Q: The target is a hydrolase with this sequence: MTTTVYLDVDGVLNAVSRRTPSVKITGWDDWTIKRVGRWPIHHSPAMISELNALAARDDVTFKWVTTWEDSAAKELSPAIGINGQGWEVLRGDQHAWHGQDWWKLKAVRDDVDASSGSFIWIDDDISAERHAIEWAQSRDDVLILSPSSTQALTREDLNFAKSFISAALAVTA

The starting minibinder is: MTTEKRTVEVTIERKDGHLRISERPINGEPLDPEDASPEARSKFLSFYKGMWNEAAEPMKRGEDVTVRRTITLEVEVR

Predicted complex (target, then binder):
Amino acid sequence: MTTTVYLDVDGVLNAVSRRTPSVKITGWDDWTIKRVGRWPIHHSPAMISELNALAARDDVTFKWVTTWEDSAAKELSPAIGINGQGWEVLRGDQHAWHGQDWWKLKAVRDDVDASSGSFIWIDDDISAERHAIEWAQSRDDVLILSPSSTQALTREDLNFAKSFISAALAVTA
Amino acid sequence: MTTEKRTVEVTIERKDGHLRISERPINGEPLDPEDASPEARSKFLSFYKGMWNEAAEPMKRGEDVTVRRTITLEVEVR
Repeated sequence: MTTTVYLDVDGVLNAVSRRTPSVKITGWDDWTIKRVGRWPIHHSPAMISELNALAARDDVTFKWVTTWEDSAAKELSPAIGINGQGWEVLRGDQHAWHGQDWWKLKAVRDDVDASSGSFIWIDDDISAERHAIEWAQSRDDVLILSPSSTQALTREDLNFAKSFISAALAVTA
Repeated sequence: MTTEKRTVEVTIERKDGHLRISERPINGEPLDPEDASPEARSKFLSFYKGMWNEAAEPMKRGEDVTVRRTITLEVEVR
């Protein structure tokens, strides 16, 4: 039994802010900036390390759901040290940027429908997307994590994801 | 084999455009769900689903919300 994690970059791995994210809010105190192409990527190596540990589990699969598309695997991953070079990249028509037709919602929902197990979707935009919230509410096997785009994914978010993975895998076993 | 009870407080909060989910141990050591019985793990998922359903209604209307609940689970003591 597998938990699939759908991961965004901007607002999740990359804190979209000129200011350092709050250690009190995020739990990370090692924020640094790395240029990837022309983009400054404000990230926490400690967060990346924990995501790598999670992705190394035999019962966890990560997939990219990000406007970076292949660049998340090919350029971003080696630059910030996330082991995402081999993760599947979900795609869609990026002109569908919100609402019922939001390309990320369609891509994630279609992938979930074609998959088994449990699912975690991490994206800073989800909390403002009513149809994505409604879709997740209709399921028993989906966890949503929607961090602040300026603070990114927090240690508490990750701890809850770990709890969800453990509980979900045990139920299906 | 000995089982003990662990109580955690789970919070689902949407505030200032983002969602946080956290847990805080109330009694005993932090919860390790891998030590929980199959019944306790199923109870945790049902508990989470109920909290999510409650929080999702105001979130769908673009409203801030806080849902906070406690759950007690049985774990094996090692």

All structures and binding effects discussed here are computed predictions, and none has been measured.

What does V10I/A56V do to the binder?

A: It brings a predicted loss. On the first strand, I10 meets target F160 just as valine did. In the helix, V56 reaches target I133 as well as Q137, but binder W52 loses target A136 and Q137, and binder K49 loses its hydrogen bond to the Q137 backbone. The bulkier valine may disturb the helix's fit, though this pair cannot separate the mutations.

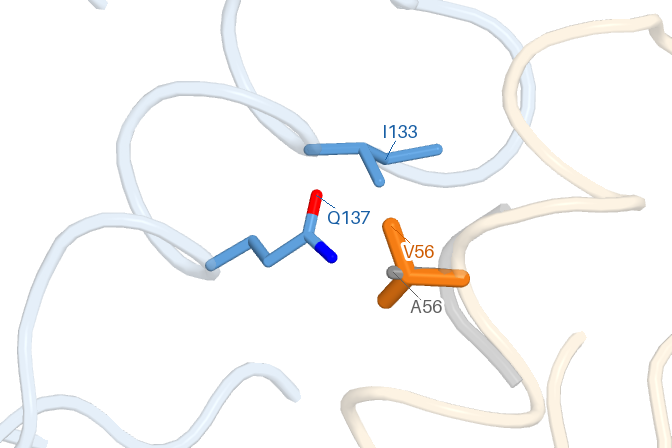
A56V beside target I133 and Q137, with the old side chain gray, the new one orange and target residues blue. These views use one predicted model apiece and draw its polar contacts as dashes; the description keeps to bonds found in a majority of the models.

Q: How does I21A fare?

A: The prediction is a loss. Alanine on the second strand still touches target F160, and binder P33, E34 and W52 even pick up contacts with target A167, S166 and I133, respectively. The contacts do not explain this result.

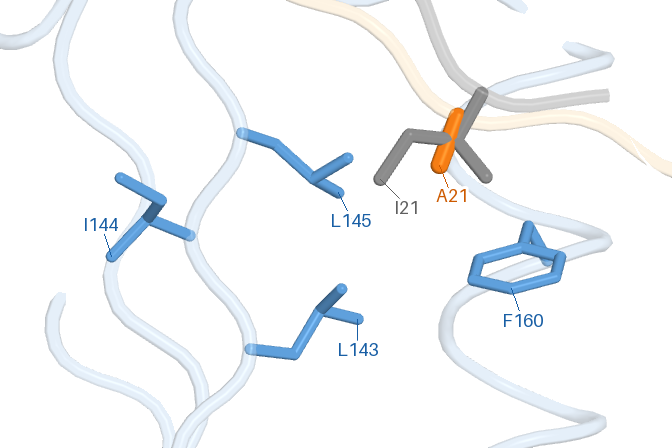
I21A with target L143, I144, L145 and F160.

Q: What about L45F/E57M?

A: A large predicted loss follows, and the binder has no reliable placement. In the parent sequence's helix, L45 lies against target F164 and V171, while E57 hydrogen-bonds to target Q137. Phenylalanine may crowd the first site, and methionine cannot replace glutamate's hydrogen bond, but either could be responsible.

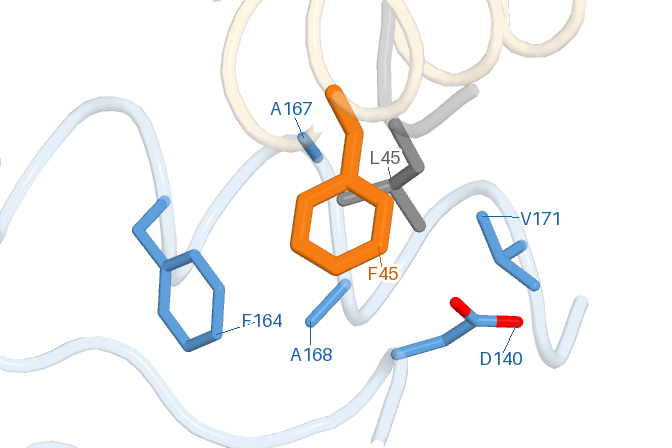
L45F near target D140, F164, A167, A168 and V171.

Q: What happens with R14Y/I21S?

A: This variant shows a large predicted loss, with no dependable model of the complex. Binder R14 had donated a hydrogen bond to the backbone of target S127, which a rigid tyrosine might not reach. Serine at 21 also puts a polar group where isoleucine met target F160. Their separate effects are unknown.

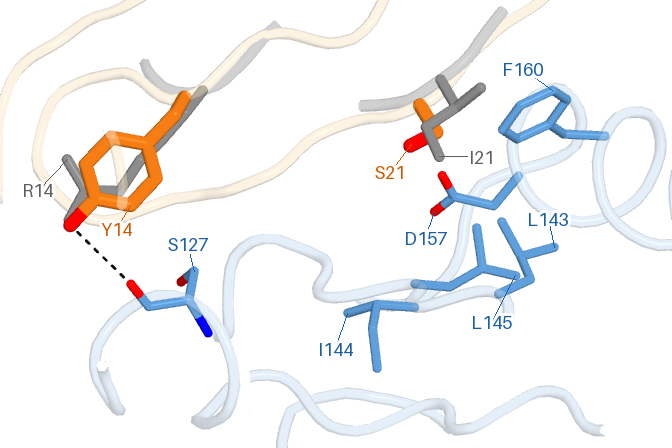
R14Y/I21S with target S127, L143, I144, L145, D157 and F160.

Q: And L19F, on the second strand?

A: It gives a predicted loss. F19 keeps leucine's contact with target S146 and the hydrogen bond between their backbones, but binder W52 loses target A136 and Q137. The ring may take up room that the nearby helix needs to settle.

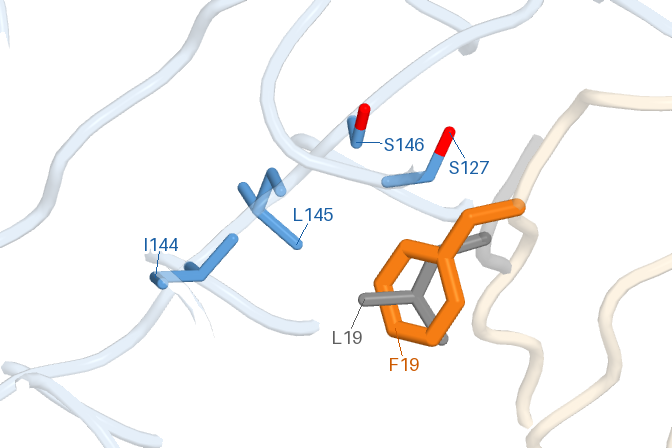
L19F beside target S127, I144, L145 and S146.

Q: What does A56V do alone?

A: The predicted loss is large, and the binding position becomes uncertain. Binder A56 sits against target Q137, apparently with little room for a branched side chain, and valine also suits a helix less well. This mutation could account for the V10I/A56V loss, though why that pair suffered less is unclear.

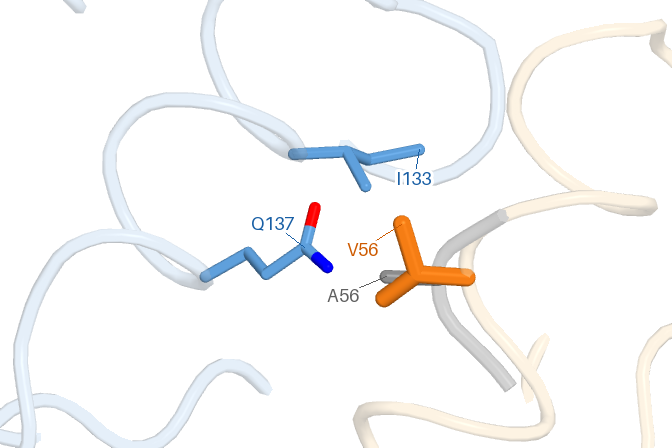
A56V with target I133 and Q137.

Q: How does I21A/P33L compare?

A: It yields a large predicted gain and becomes the parent sequence. A21 still touches target F160 and now makes a backbone hydrogen bond to target D157. In the binder's loop, P33 lay against target S163 and S166, whereas L33 meets S166 and A167. Binder Y48 also reaches target F164, and W52 reaches I133.

Leucine may let the loop settle against the target helix, since it frees the backbone from proline's ring and adds nonpolar reach. I21A alone was a loss, so P33L matters here, but whether it would help without I21A is unknown.

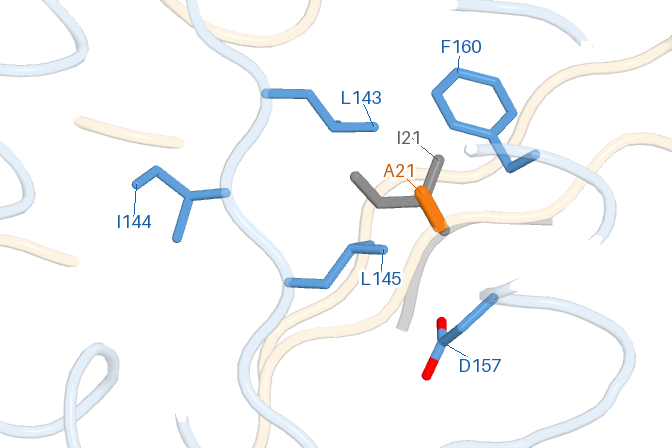
I21A with target L143, I144, L145, D157 and F160.

Q: What does F44V do to this parent sequence?

A: A loss is predicted. From the binder's helix, F44 spans target F160, S163 and A167, while valine only grazes A167. Binder Y48 also loses target L143, and W52 loses A136. Valine seems too short to cover this largely nonpolar surface.

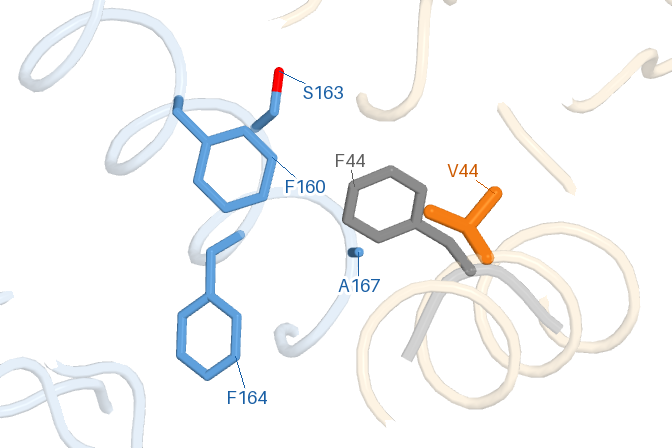
F44V facing target F160, S163, F164 and A167.

Q: How about L19Y?

A: The result is a large predicted loss. Tyrosine keeps leucine's contacts with target I144 and S146, adds S127 and L145, and hydrogen-bonds to the I144 backbone. Binder E23 and R24 gain contacts around target E156 too. However, the hydrogen bonds from binder A21 to target D157 and binder E57 to target Q137 disappear, as does binder K60's contact with I133. As with phenylalanine, a ring here seems to shift the rest of the interface, outweighing any added contacts.

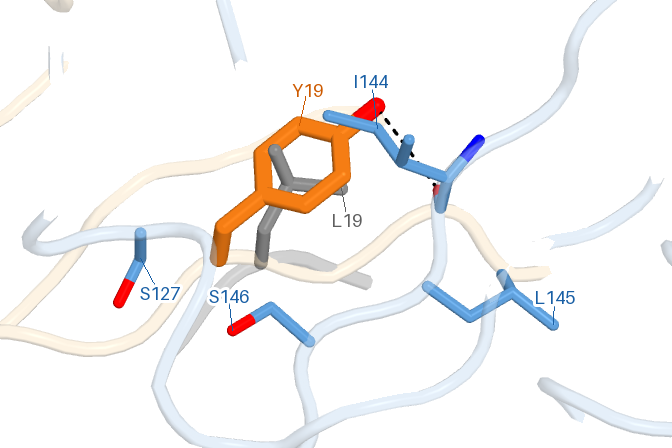
L19Y with target S127, I144, L145 and S146.

Q: What comes of R14N/E57A?

A: The pair produces a large predicted loss. The shorter N14 cannot keep arginine's hydrogen bond to target S127, and A57 merely brushes target Q137, to which glutamate was bonded. Binder L19 loses its side-chain contact with target S146, R20 its salt bridge to E156, and K49 its bond to Q137. New bonds from binder H18 and K49 to the backbones of target P147 and V142 apparently do not compensate. Both long polar side chains may help hold the binder in place, but neither is isolated here.

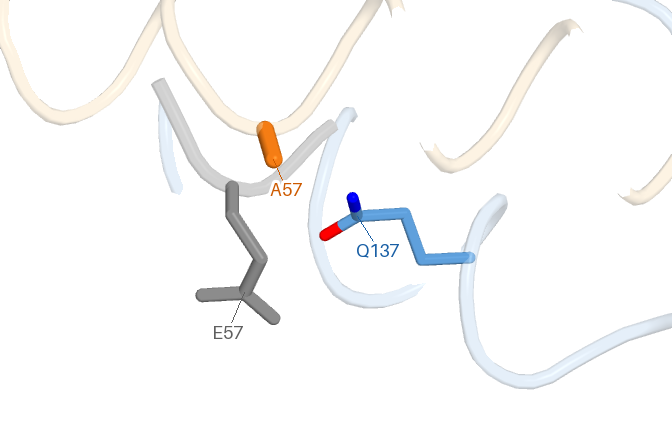
E57A beside target Q137.

Q: What is the effect of F44Q/K49D?

A: It is a large predicted loss, leaving no trustworthy binding arrangement. Glutamine replaces the binder ring that covered target F160, S163 and A167 with a polar group. Binder K49 had donated hydrogen bonds to the backbone of target Q137 and R139, which aspartate cannot do, and the new negative charge may be repelled by target D140. Either mutation could be damaging.

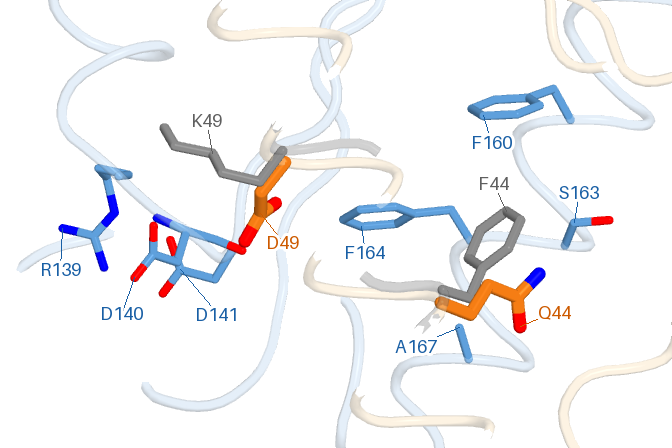
F44Q/K49D laid onto the parent's pose, with target R139, D140, D141, F160, S163, F164 and A167.

Q: And A21P/K49D?

A: Here too the predicted loss is large and the placement unreliable. Proline lacks a backbone NH and fits strands poorly, so it could break binder residue 21's hydrogen bond to target D157. D49 again removes lysine's bonds to the target backbone. K49D is suspect because both variants share it, but it does not appear alone.

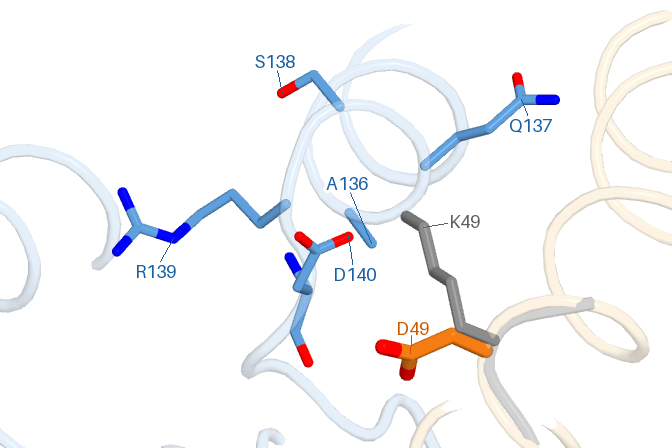
K49D laid onto the parent's pose, with target A136, Q137, S138, R139 and D140.

Q: Does P38K make a difference?

A: The prediction is essentially unchanged, so the parent sequence stays. Neither proline nor lysine at this position in the binder's helix makes lasting contact with the target, which probably explains the tolerance.

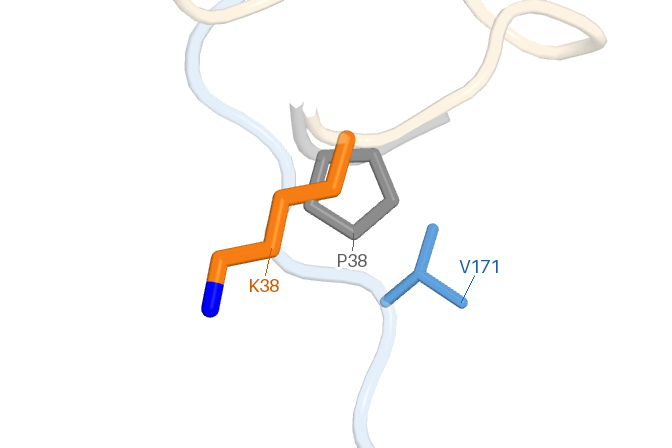
P38K with target V171.

Q: What about E34K, in the loop?

A: There is no clear predicted gain or loss, and it is not kept. Binder E34 forms a salt bridge with target R57 and a hydrogen bond with S166, while lysine only skims S166. Those bonds may be worth little because they are exposed to competing water.

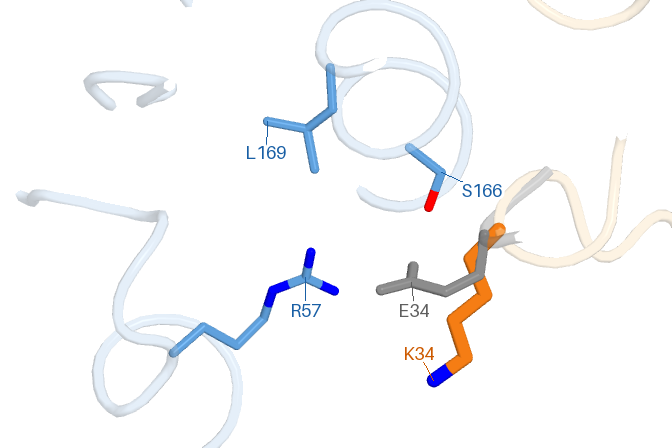
E34K near target R57, S166 and L169.

Q: How does W52F turn out?

A: It brings a predicted gain and joins the parent sequence. F52 gives up tryptophan's contact with target I133 but keeps A136, Q137 and I144, and binder K49 adds a hydrogen bond to the A136 backbone. The smaller ring may let the helix sit more snugly while still covering the nonpolar surface.

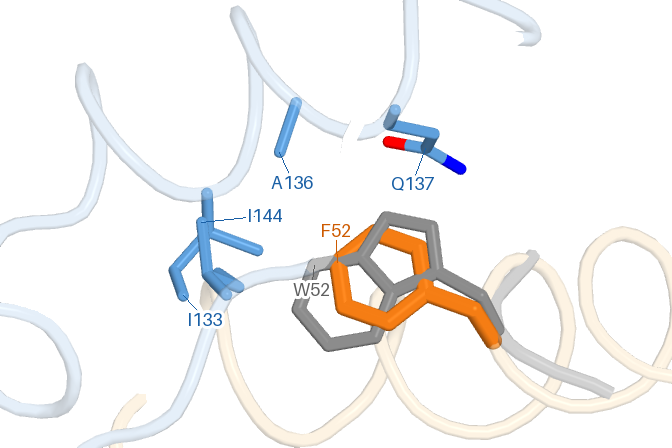
W52F with target I133, A136, Q137 and I144.

Q: What does E23A/F44L do?

A: This variant comes out as a predicted loss. On the second strand, A23 trades glutamate's hydrogen bond to target S163 for contact with F160. L44 keeps none of phenylalanine's steady contacts. Binder V10 also loses target F160, L33 loses A167, and H18 loses its hydrogen bond to S148. The result fits a need for the ring at 44, as F44V suggested, though E23A may contribute.

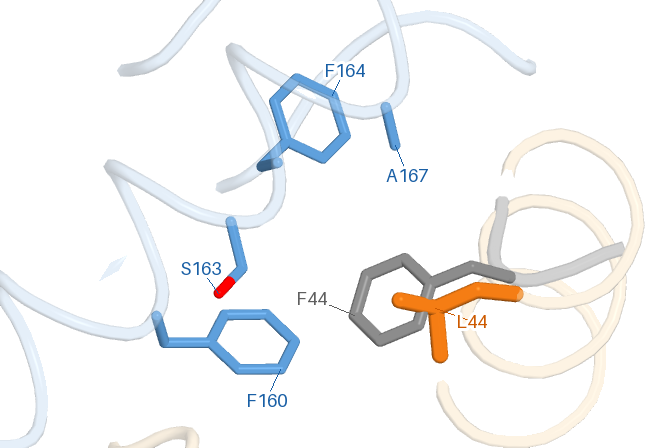
F44L facing target F160, S163, F164 and A167.

Q: And E34L/R41K?

A: Predicted binding stays about level, and neither mutation is carried forward. L34 drops the bonds to target R57 and S166, retaining only a light touch on S166. In the helix, K41 keeps arginine's contacts with target A167 and A170 and adds a hydrogen bond to the S166 backbone, while binder E23 gains contact with F160. As with E34K, the salt bridge looks dispensable.

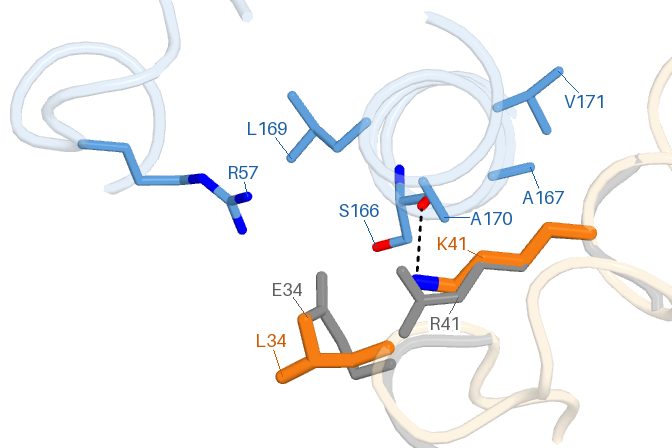
E34L/R41K with target R57, S166, A167, L169, A170 and V171.

Q: What happens with A21G/Y48L?

A: No appreciable change is predicted, so the parent sequence stands. G21 keeps the backbone hydrogen bond to target D157 but leaves F160. In the helix, L48 retains target F160 and loses tyrosine's contacts with L143 and F164. Binder F44 also leaves F160, while binder I12 moves against it. That repacking may offset the losses, though the two mutations could mask each other.

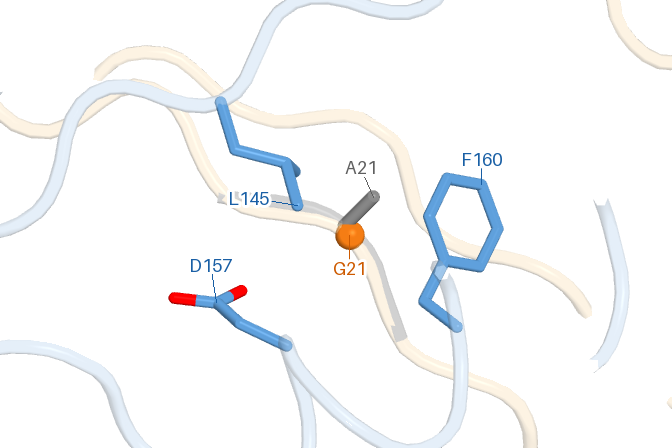
A21G with target L145, D157 and F160.

Q: Which design is best overall?

A: The I21A/P33L/W52F variant, a large predicted gain over the start, with a confidently modelled interface. Its sequence is: MTTEKRTVEVTIERKDGHLRASERPINGEPLDLEDASPEARSKFLSFYKGMFNEAAEPMKRGEDVTVRRTITLEVEVR

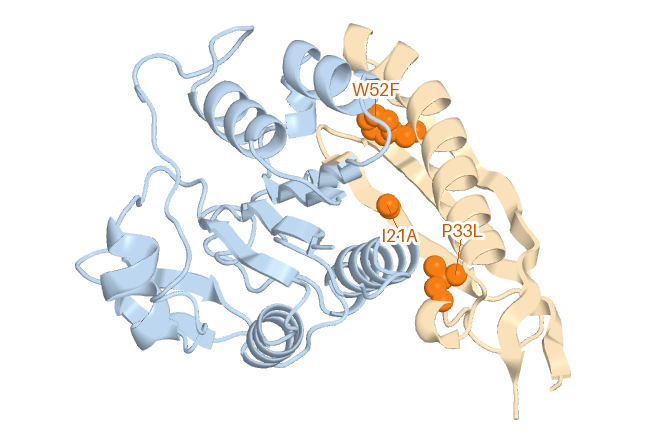
The whole final complex, with the target pale blue, the binder pale orange and side chains that differ from the start as orange spheres.

Q: What does this target want from a binder?

A: The predictions favor nonpolar cover over target F160, F164 and A167, supplied by binder V10, A21, L33, F44, L45 and Y48. Position 44 does best with phenylalanine, and alanine at 21 helps in combination with leucine at 33. Position 48 accepts leucine, at least alongside G21.

Elsewhere, they favor modest size: leucine at binder 19, whose backbone pairs with target S146, phenylalanine over tryptophan at 52 against target A136, Q137 and I144, and alanine at 56 against Q137.

They also favor keeping the binder's long polar side chains: R14 for the target S127 backbone, K49 for the backbone of A136, Q137 and R139, and E57 for Q137. That evidence comes only from paired mutations, as does the case for E23. Binder positions 34 and 38 look tolerant, and lysine can serve at 41.

The predictions argue against rings at binder 19, valine at 56 and smaller side chains at 44, and less certainly against aspartate at 49, phenylalanine at 45, and proline or serine at 21.